Student: Which surface does this antibody Fv cover on the Aerococcus sanguinicola HicB family antitoxin?
The target: MKKLIYPCLIREEDNVYYAEFPDFESCFTDGETFDEAVANAKDLLEGILVVYAKQGKDFPVASRVHGSEEARMVLLEGNLD
The starting heavy (HC) and light (LC) chains: VH: QVQLVQSGAEVKKPGSSVKVSCKASGGTFRTQFISWVRQAPGQGLEWMGWILTRRGKTNYAQKFQGRVIITADESSNTAYMELNSLKSEDTAVYYCAKLATAGDGSSDGLRDGALDIWGQGTMVTVSS VL: DIVLTQTPLSLPVSLGDQASISCRSSQSLVPSKGLGALHWYLQKPGQSPKLLIYKFSNRFSGVPDRFSGSGSGTDFTLKISRVEAEDLGVYFCSQTNIFLQYTFGAGTKLELK

Predicted structure:
């Protein structure tokens, strides 16, 4: 099974951690902590991949994005099992 | 604490456009998703689209693709919804509503998709 | 394209009655995979909608405990254990998909007999 790894950008505003996947349309989540946002983002990624698979859509090629002062980058792996 | 205050009622002719504003006040305009939902007289609710105010990223309901433009001005904490090529069927009250975030006491935050704060509504009447 | 079907469209009650409102989804809602969540709103006469229940069964802040949401899969229910005058209005179920897109049921008007 090919590993599906995508960058996730996480930024904090007013003690909420917002997560987004630049390679997917409308793929956003959040958390009260950094770790919670990461966990929610992993769950979201797997849900989006299920939707793409059901629709017969090709998975996007992962972008090469970098973190910044305002947004940390985390690589997240999704599984379709 | 956050309030969404919308612009006033409008009367429009068919074929024209309307632009409704939605200003966040009484709190901070955070990284927010602002949805627009309309309600024709005596009818149910119809989702039109949303904007992520910080990024200007939008998502439109397919029914309104090509006619609706949703924008935001982060410096003024204001979102806008513009509906073009108005028809009499577009006569409705137009609401803006905010997505609840993790800080709003929800366990899953944005993924819940709950619209926790609504504007007062803007009546748009399309008549000849 | 998820369709929500509410029944009944009109629910006449006496104050103090127990009330039950049904919402049926055209597709199964599976929250653990982000494949949908169901919410309930109340719109009182002349007012904006207000959130009552989010994600199937969670009461929003300030919502009295006489309101409860239940159900799973395709069949969902909002119950009011003892109807009060302030509960009168139109109840909408709503779903949100993984792309944060919304659909609404047609509404159930809770009104006095």
């Amino acid at each position: 099974m090919k590993k599906l790894i995508y960058p996730c950008l996480i930024r904090e505003e007013d003690n909420v951690y917002y997560a987004e996947f630049p390679d997917f349309e409308s793929c956003f989540t959040d958390g009260e902590t950094f770790d919670e946002a990461v966990a929610n983002a992993k769950d979201l990624l797997e849900g989006i991949l299920v939707v793409y698979a059901k629709q017969g859509k090709d998975f996007p090629v992962a972008s090469r994005v970098h973190g910044s002062e305002e947004a940390r980058m985390v690589l997240l792996e999704g599984n379709l099992d | 604490q956050v309030q969404l205050v919308q612009s006033g009622a409008e009367v429009k002719k068919p074929g024209s456009s309307v632009k409704v504003s939605c200003k966040a006040s009484g709190g901070t305009f955070r990284t927010q998703f602002i949805s627009w939902v309309r309600q024709a007289p005596g009818q149910g609710l119809e989702w039109m689209g949303w904007i992520l105010t910080r990024r200007g990223k939008t998502n439109y309901a397919q029914k309104f693709q090509g006619r609706v433009i949703i924008t935001a001005d982060e410096s003024s904490n204001t979102a806008y919804m513009e509906l073009n090529s108005l028809k009499s069927e577009d006569t409705a009250v137009y609401y803006c509503a905010k997505l609840a975030t993790a800080g709003d006491g929800s366990s899953d935050g944005l993924r819940d998709g709950a619209l926790d704060i609504w504007g007062q509504g803007t009546m748009v009447t399309v008549s000849s | 394209d998820i369709v929500l079907t509410q029944t009944p469209l009109s629910l006449p009650v006496s104050l103090g009655d127990q009330a039950s409102i049904s919402c049926r989804s055209s597709q199964s809602l599976v929250p653990s995979k982000g494949l949908g969540a169901l919410h309930w709103y109340l719109q009182k006469p002349g007012q904006s909608p207000k959130l009552l229940i989010y994600k199937f069964s969670n009461r929003f802040s300030g919502v009295p405990d006489r309101f409860s949401g239940s159900g799973s899969g395709t069949d969902f229910t909002l119950k009011i254990s003892r109807v009060e005058a302030e509960d009168l209005g139109v109840y909408f179920c709503s779903q949100t998909n993984i792309f944060l897109q919304y659909t609404f049921g047609a509404g159930t008007k809770l009104e006095l007999k």

Tutor: The HC lies across strands bearing R11, Y18 and F28 through D30, while the LC meets a helix bearing L44, G47 and I48. Numbering is sequential along each chain. Structures and outcomes alike come from computation, not measurement.

Student: What does HC G109Y+L110K+R111E do?

Tutor: HC G109 grazes target D30, and HC L110 and R111 hydrogen-bond to D30 and the F28 backbone, respectively. The predicted loss is large, leaving no reliable pose. Reversing a charge beside this acidic strand may contribute.

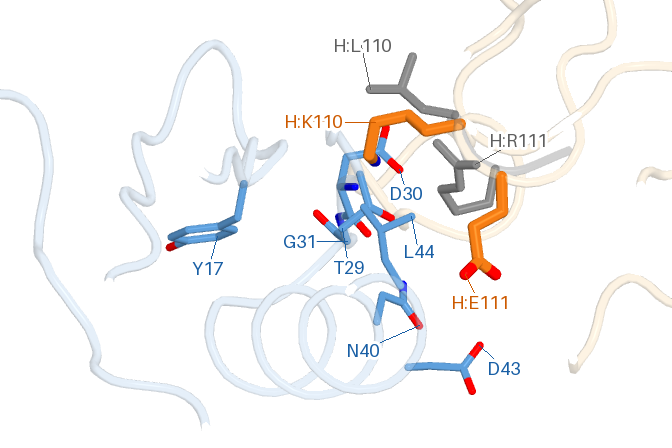
HC L110K+R111E on the earlier pose near target T29 and D30, with old side chains gray, new ones orange and target residues blue. Each close-up shows one of several predicted models, with close polar atoms joined by dashes; only those that persist from model to model count as bonds in the text.

Student: And HC R30D+R55K+G109V?

Tutor: HC R30 brushes target E13, HC R55 salt-bridges E20, and HC G109 borders D30. The variant scores far below the start, with no dependable pose. Aspartate might repel E13.

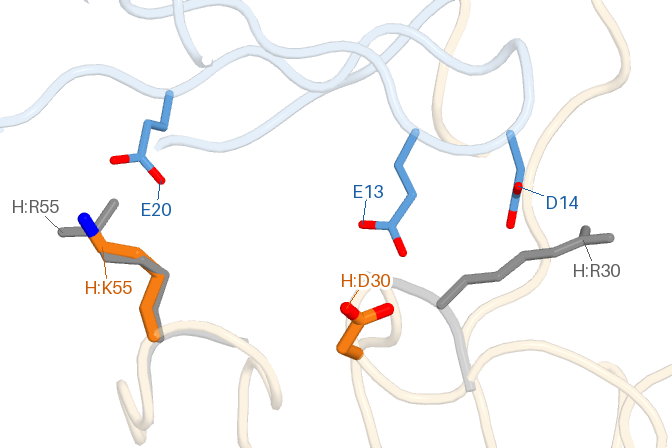
HC R55K+R30D on the earlier pose near target E13, D14 and E20.

Student: What about HC T31P+L110Y+R111Y?

Tutor: HC T31 rests against target E13 and Y18; the other two flank T29. Predicted affinity falls steeply, and placement becomes uncertain. Two rings may crowd the strand.

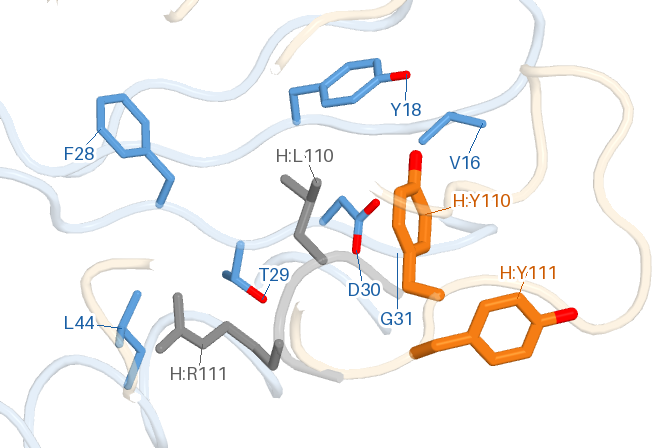
HC L110Y+R111Y on the earlier pose near target F28, T29 and D30.

Student: How does HC T31S+L52Y with LC S32R fare?

Tutor: HC T31 touches target E13 and Y18, HC L52 touches F28, and LC S32 has no steady partner. This comes out ahead in the prediction and becomes the running best. The serine adds a backbone hydrogen bond to Y18, tyrosine keeps the F28 contact, and arginine just reaches E46. HC R54 also gains salt bridges to E13 and E70. Any of these could help.

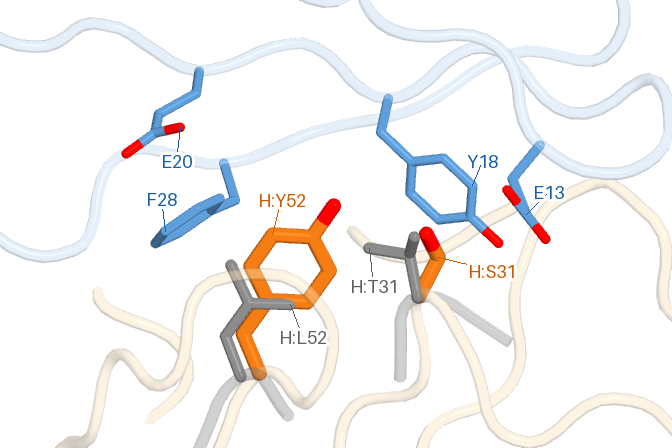
HC T31S+L52Y near target E13, Y18 and F28.

Student: What follows from HC R111L with LC F60Y?

Tutor: HC R111 bonds to target F28's backbone and lies against T29; LC F60 is off the interface. The variant underperforms badly in silico, without a credible pose. Leucine's side chain cannot hydrogen-bond, a plausible cause.

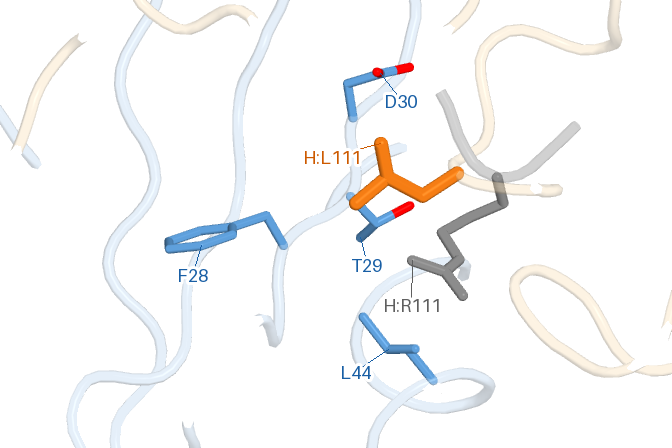
HC R111L near target F28, T29 and L44.

Student: And HC R111L+D112G?

Tutor: HC D112 has no steady contact, unlike its neighbor on target F28 and T29. The predicted loss is large. Neither new residue engages, the binder shifts, and HC W50 leaves F28, suggesting the arginine anchors the pose.

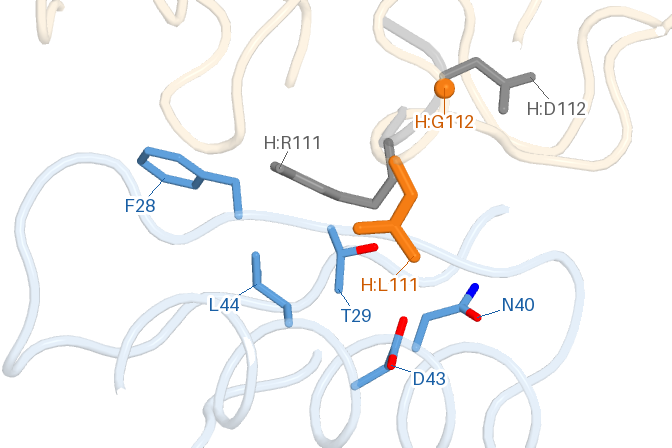
HC R111L+D112G near target F28, T29 and N40.

Student: What about HC T53P+A100L?

Tutor: Neither residue consistently touches the target. Predicted affinity holds about level, so the running best stays. The replacements make no contact either, and gains and losses around target E13 may cancel.

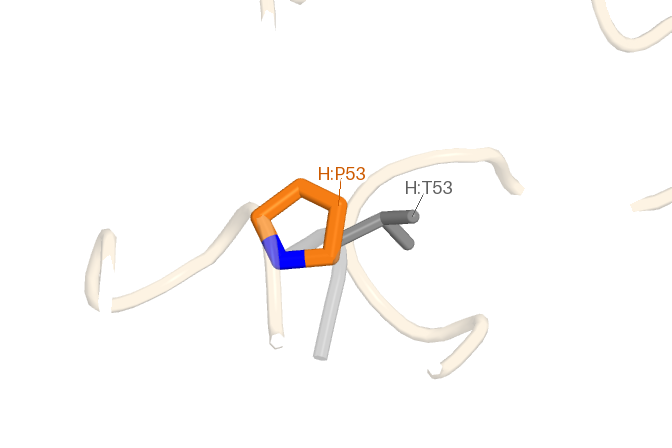
HC T53P, with no target residue close enough to draw.

Student: How about HC G103D+L110V?

Tutor: HC G103 skims target V16, while HC L110 spans F28 through D30. This scores far below the running best. Valine keeps the D30 backbone bond but loses F28 and T29, so reach probably matters. Aspartate against nonpolar V16 could also cost.

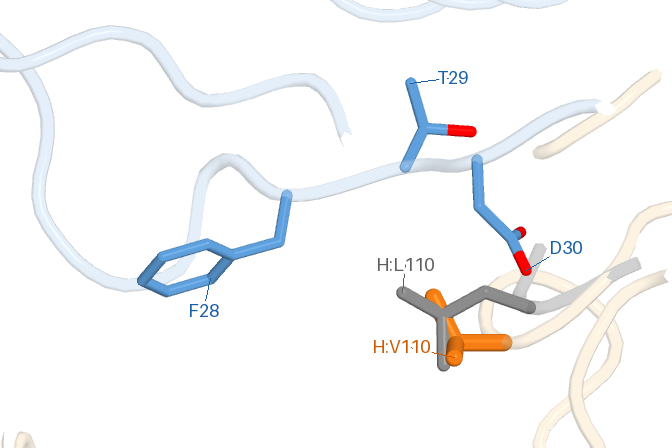
HC L110V near target F28, T29 and D30.

Student: What does HC F29L+R54Y with LC V30P do?

Tutor: Only HC R54 has steady contacts, salt-bridging target E13 and E70 but sitting near the like-charged R11. The result is a predicted gain, and all three carry forward. Tyrosine lies against R11 and hydrogen-bonds to E70, while HC S31 and Y52 gain hydrogen bonds to R11. Removing repulsion may explain it, though the other replacements could act indirectly.

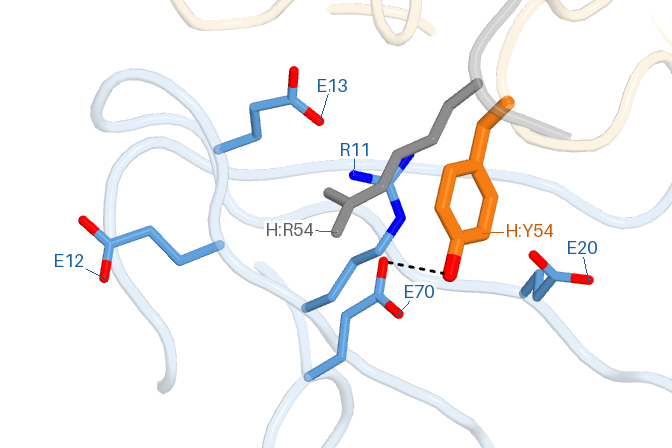
HC R54Y near target R11, E13 and E70.

Student: And HC R55S with LC F99Y?

Tutor: HC R55 now lacks a steady partner; LC F99 touches target S26, I48 and V51. This outperforms the running best in silico and takes its place. Serine makes no contact and tyrosine keeps only S26, so the contacts leave the gain unexplained.

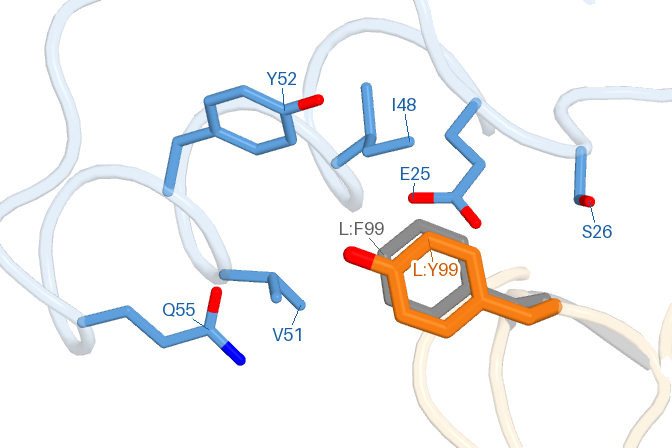
LC F99Y near target S26, I48 and V51.

Student: What happens with HC F33L+W50G+Y52F?

Tutor: All three rings meet target F28, and HC Y52 also hydrogen-bonds to R11. Predicted affinity falls sharply. The leucine and glycine lose contact, and phenylalanine keeps F28 but lacks the hydroxyl for R11. Thinning this aromatic cluster is probably costly.

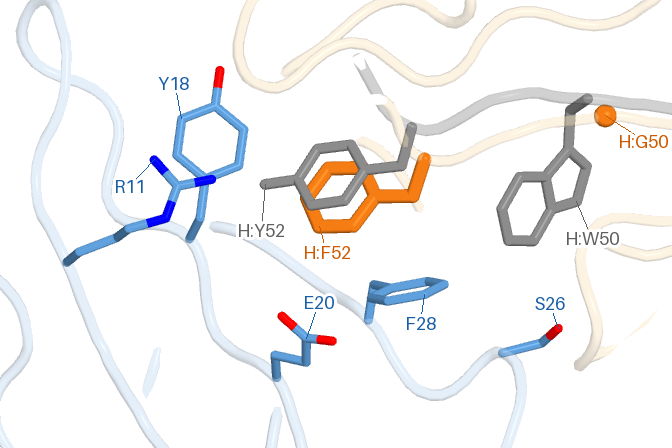
HC Y52F+W50G near target R11, S26 and F28.

Student: What of HC S31V+R111T with LC I98V?

Tutor: HC S31 bonds to target R11 and E13, HC R111 to F28's backbone, and LC I98 nestles against the helix. The variant comes out far behind in the prediction, with no trustworthy pose. Lost hydrogen bonds or reduced helix packing could be responsible.

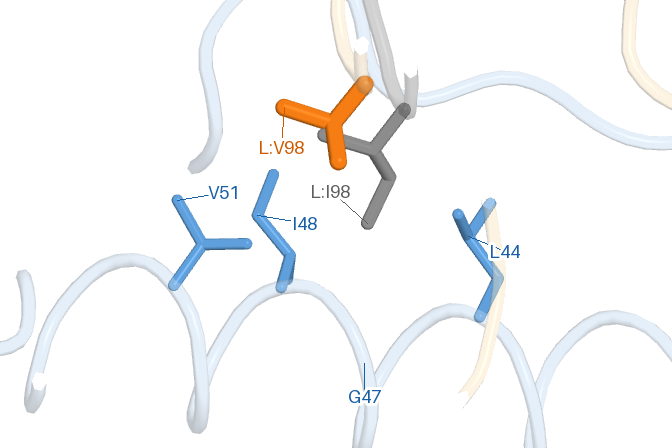
LC I98V on the earlier pose near target L44, G47, I48 and V51.

Student: And HC F33L+T101A+D108K?

Tutor: HC F33 leans on target F28, HC T101 grazes Y18 and D30, and HC D108 grazes E36. It scores below the running best. Leucine still reaches F28, alanine's contacts stay faint, and lysine brushes G31. Losing a ring may matter, but the contacts say little.

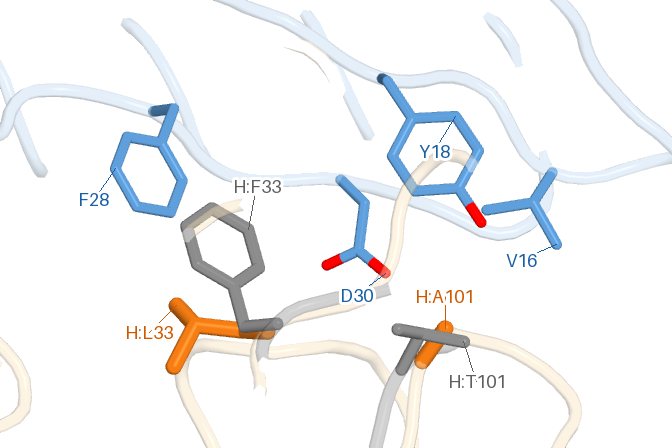
HC T101A+F33L near target Y18, F28 and D30.

Student: How does HC Y54P+R111K do?

Tutor: HC Y54 contacts target R11 and E70; HC R111 holds F28 and T29. There is a large predicted loss. Proline gives up E70, and lysine bonds to N40 instead of F28, so positive charge alone seems insufficient.

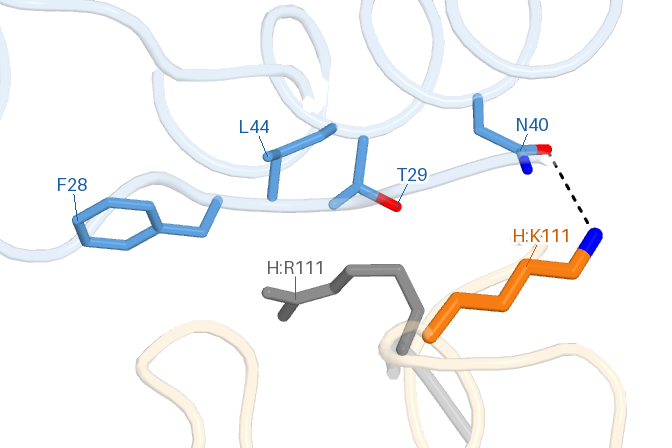
HC R111K near target F28, T29 and N40.

Student: What about HC Y54D+T101N+R111Q?

Tutor: HC Y54 and R111 hydrogen-bond to target E70 and F28, respectively, and HC T101 skims Y18 and D30. This underperforms severely in silico, with no settled pose. Aspartate may repel E70, and glutamine may not reach F28's backbone.

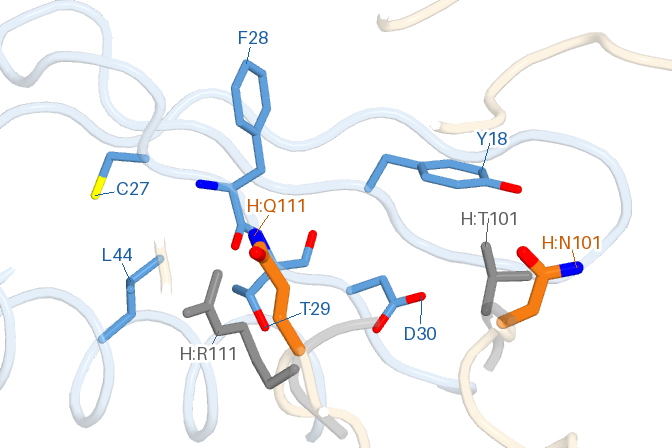
HC R111Q+T101N on the earlier pose near target Y18, F28 and D30.

Student: And HC F33L+Y54W+R111K?

Tutor: HC F33 and R111 meet target F28, while HC Y54 links R11 and E70. Predicted affinity falls. Leucine keeps F28, tryptophan spreads over L9, R11 and Y18, and lysine lies on T29 and L44. The added packing apparently cannot offset lost hydrogen bonds to E70, F28 and R11.

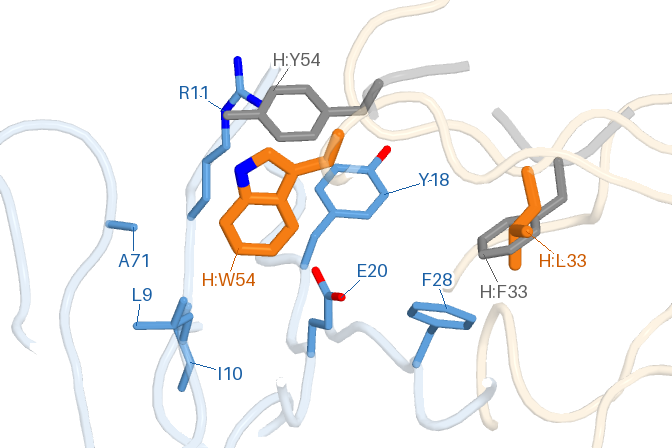
HC Y54W+F33L near target L9, R11, Y18 and F28.

Student: What does HC G103S+R111T with LC R32S give?

Tutor: HC G103 skims target V16, HC R111 grips F28's backbone, and LC R32 now salt-bridges E46. The variant lands far behind in the prediction. None of the replacements holds contact, and the binder shifts, probably because both arginine tethers are gone.

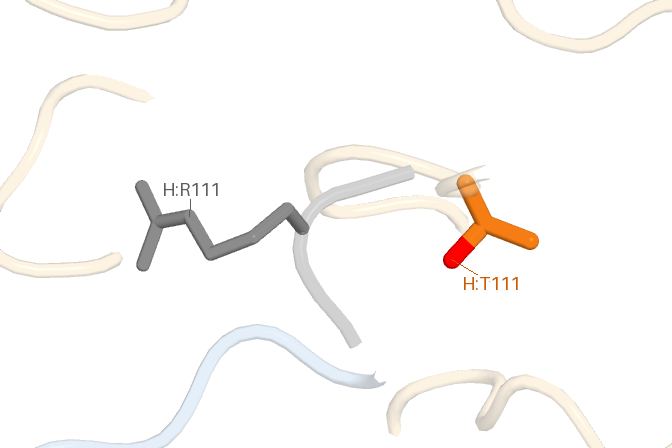
HC R111T, with the old binder laid onto the new pose and no target residue close enough to draw.

Student: Which design is best overall?

Tutor: The one carrying HC F29L+T31S+L52Y+R54Y+R55S and LC V30P+S32R+F99Y, a large predicted gain over the start with a confidently modelled interface.
Its sequences: VH: QVQLVQSGAEVKKPGSSVKVSCKASGGTLRSQFISWVRQAPGQGLEWMGWIYTYSGKTNYAQKFQGRVIITADESSNTAYMELNSLKSEDTAVYYCAKLATAGDGSSDGLRDGALDIWGQGTMVTVSS VL: DIVLTQTPLSLPVSLGDQASISCRSSQSLPPRKGLGALHWYLQKPGQSPKLLIYKFSNRFSGVPDRFSGSGSGTDFTLKISRVEAEDLGVYFCSQTNIYLQYTFGAGTKLELK

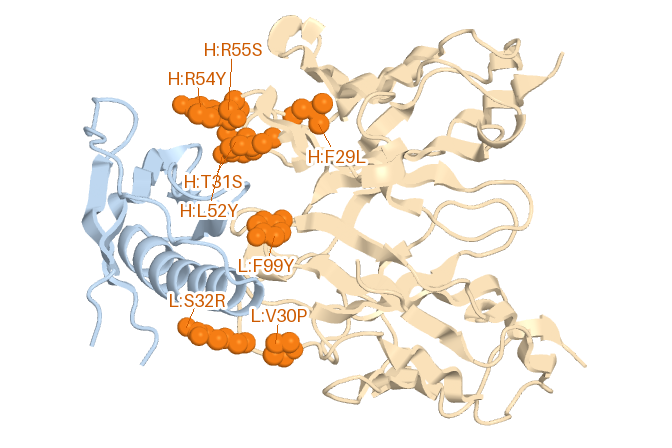
The final complex, target pale blue and binder pale orange, with changed side chains as orange spheres.

Student: So what does this target want?

Tutor: The predictions favor arginine at HC 111 for the target's F28 backbone, leucine at HC 110 along F28 through D30, and rings at HC 33, 50 and 52 around F28. Target R11 appears to suit neutral hydrogen-bonding partners: HC S31 and Y52, with HC Y54 bonding to nearby E70. On the helix, the best design places nonpolar LC I98 against L44 and I48 and positive LC R32 against E46.

Avoid replacing HC R111, even with lysine, since every variant doing so scores lower. Shortening HC L110, stripping rings from around F28 and putting acids near E13 or E70 also look unfavorable. Because the replacements come in groups, each individual preference remains an inference.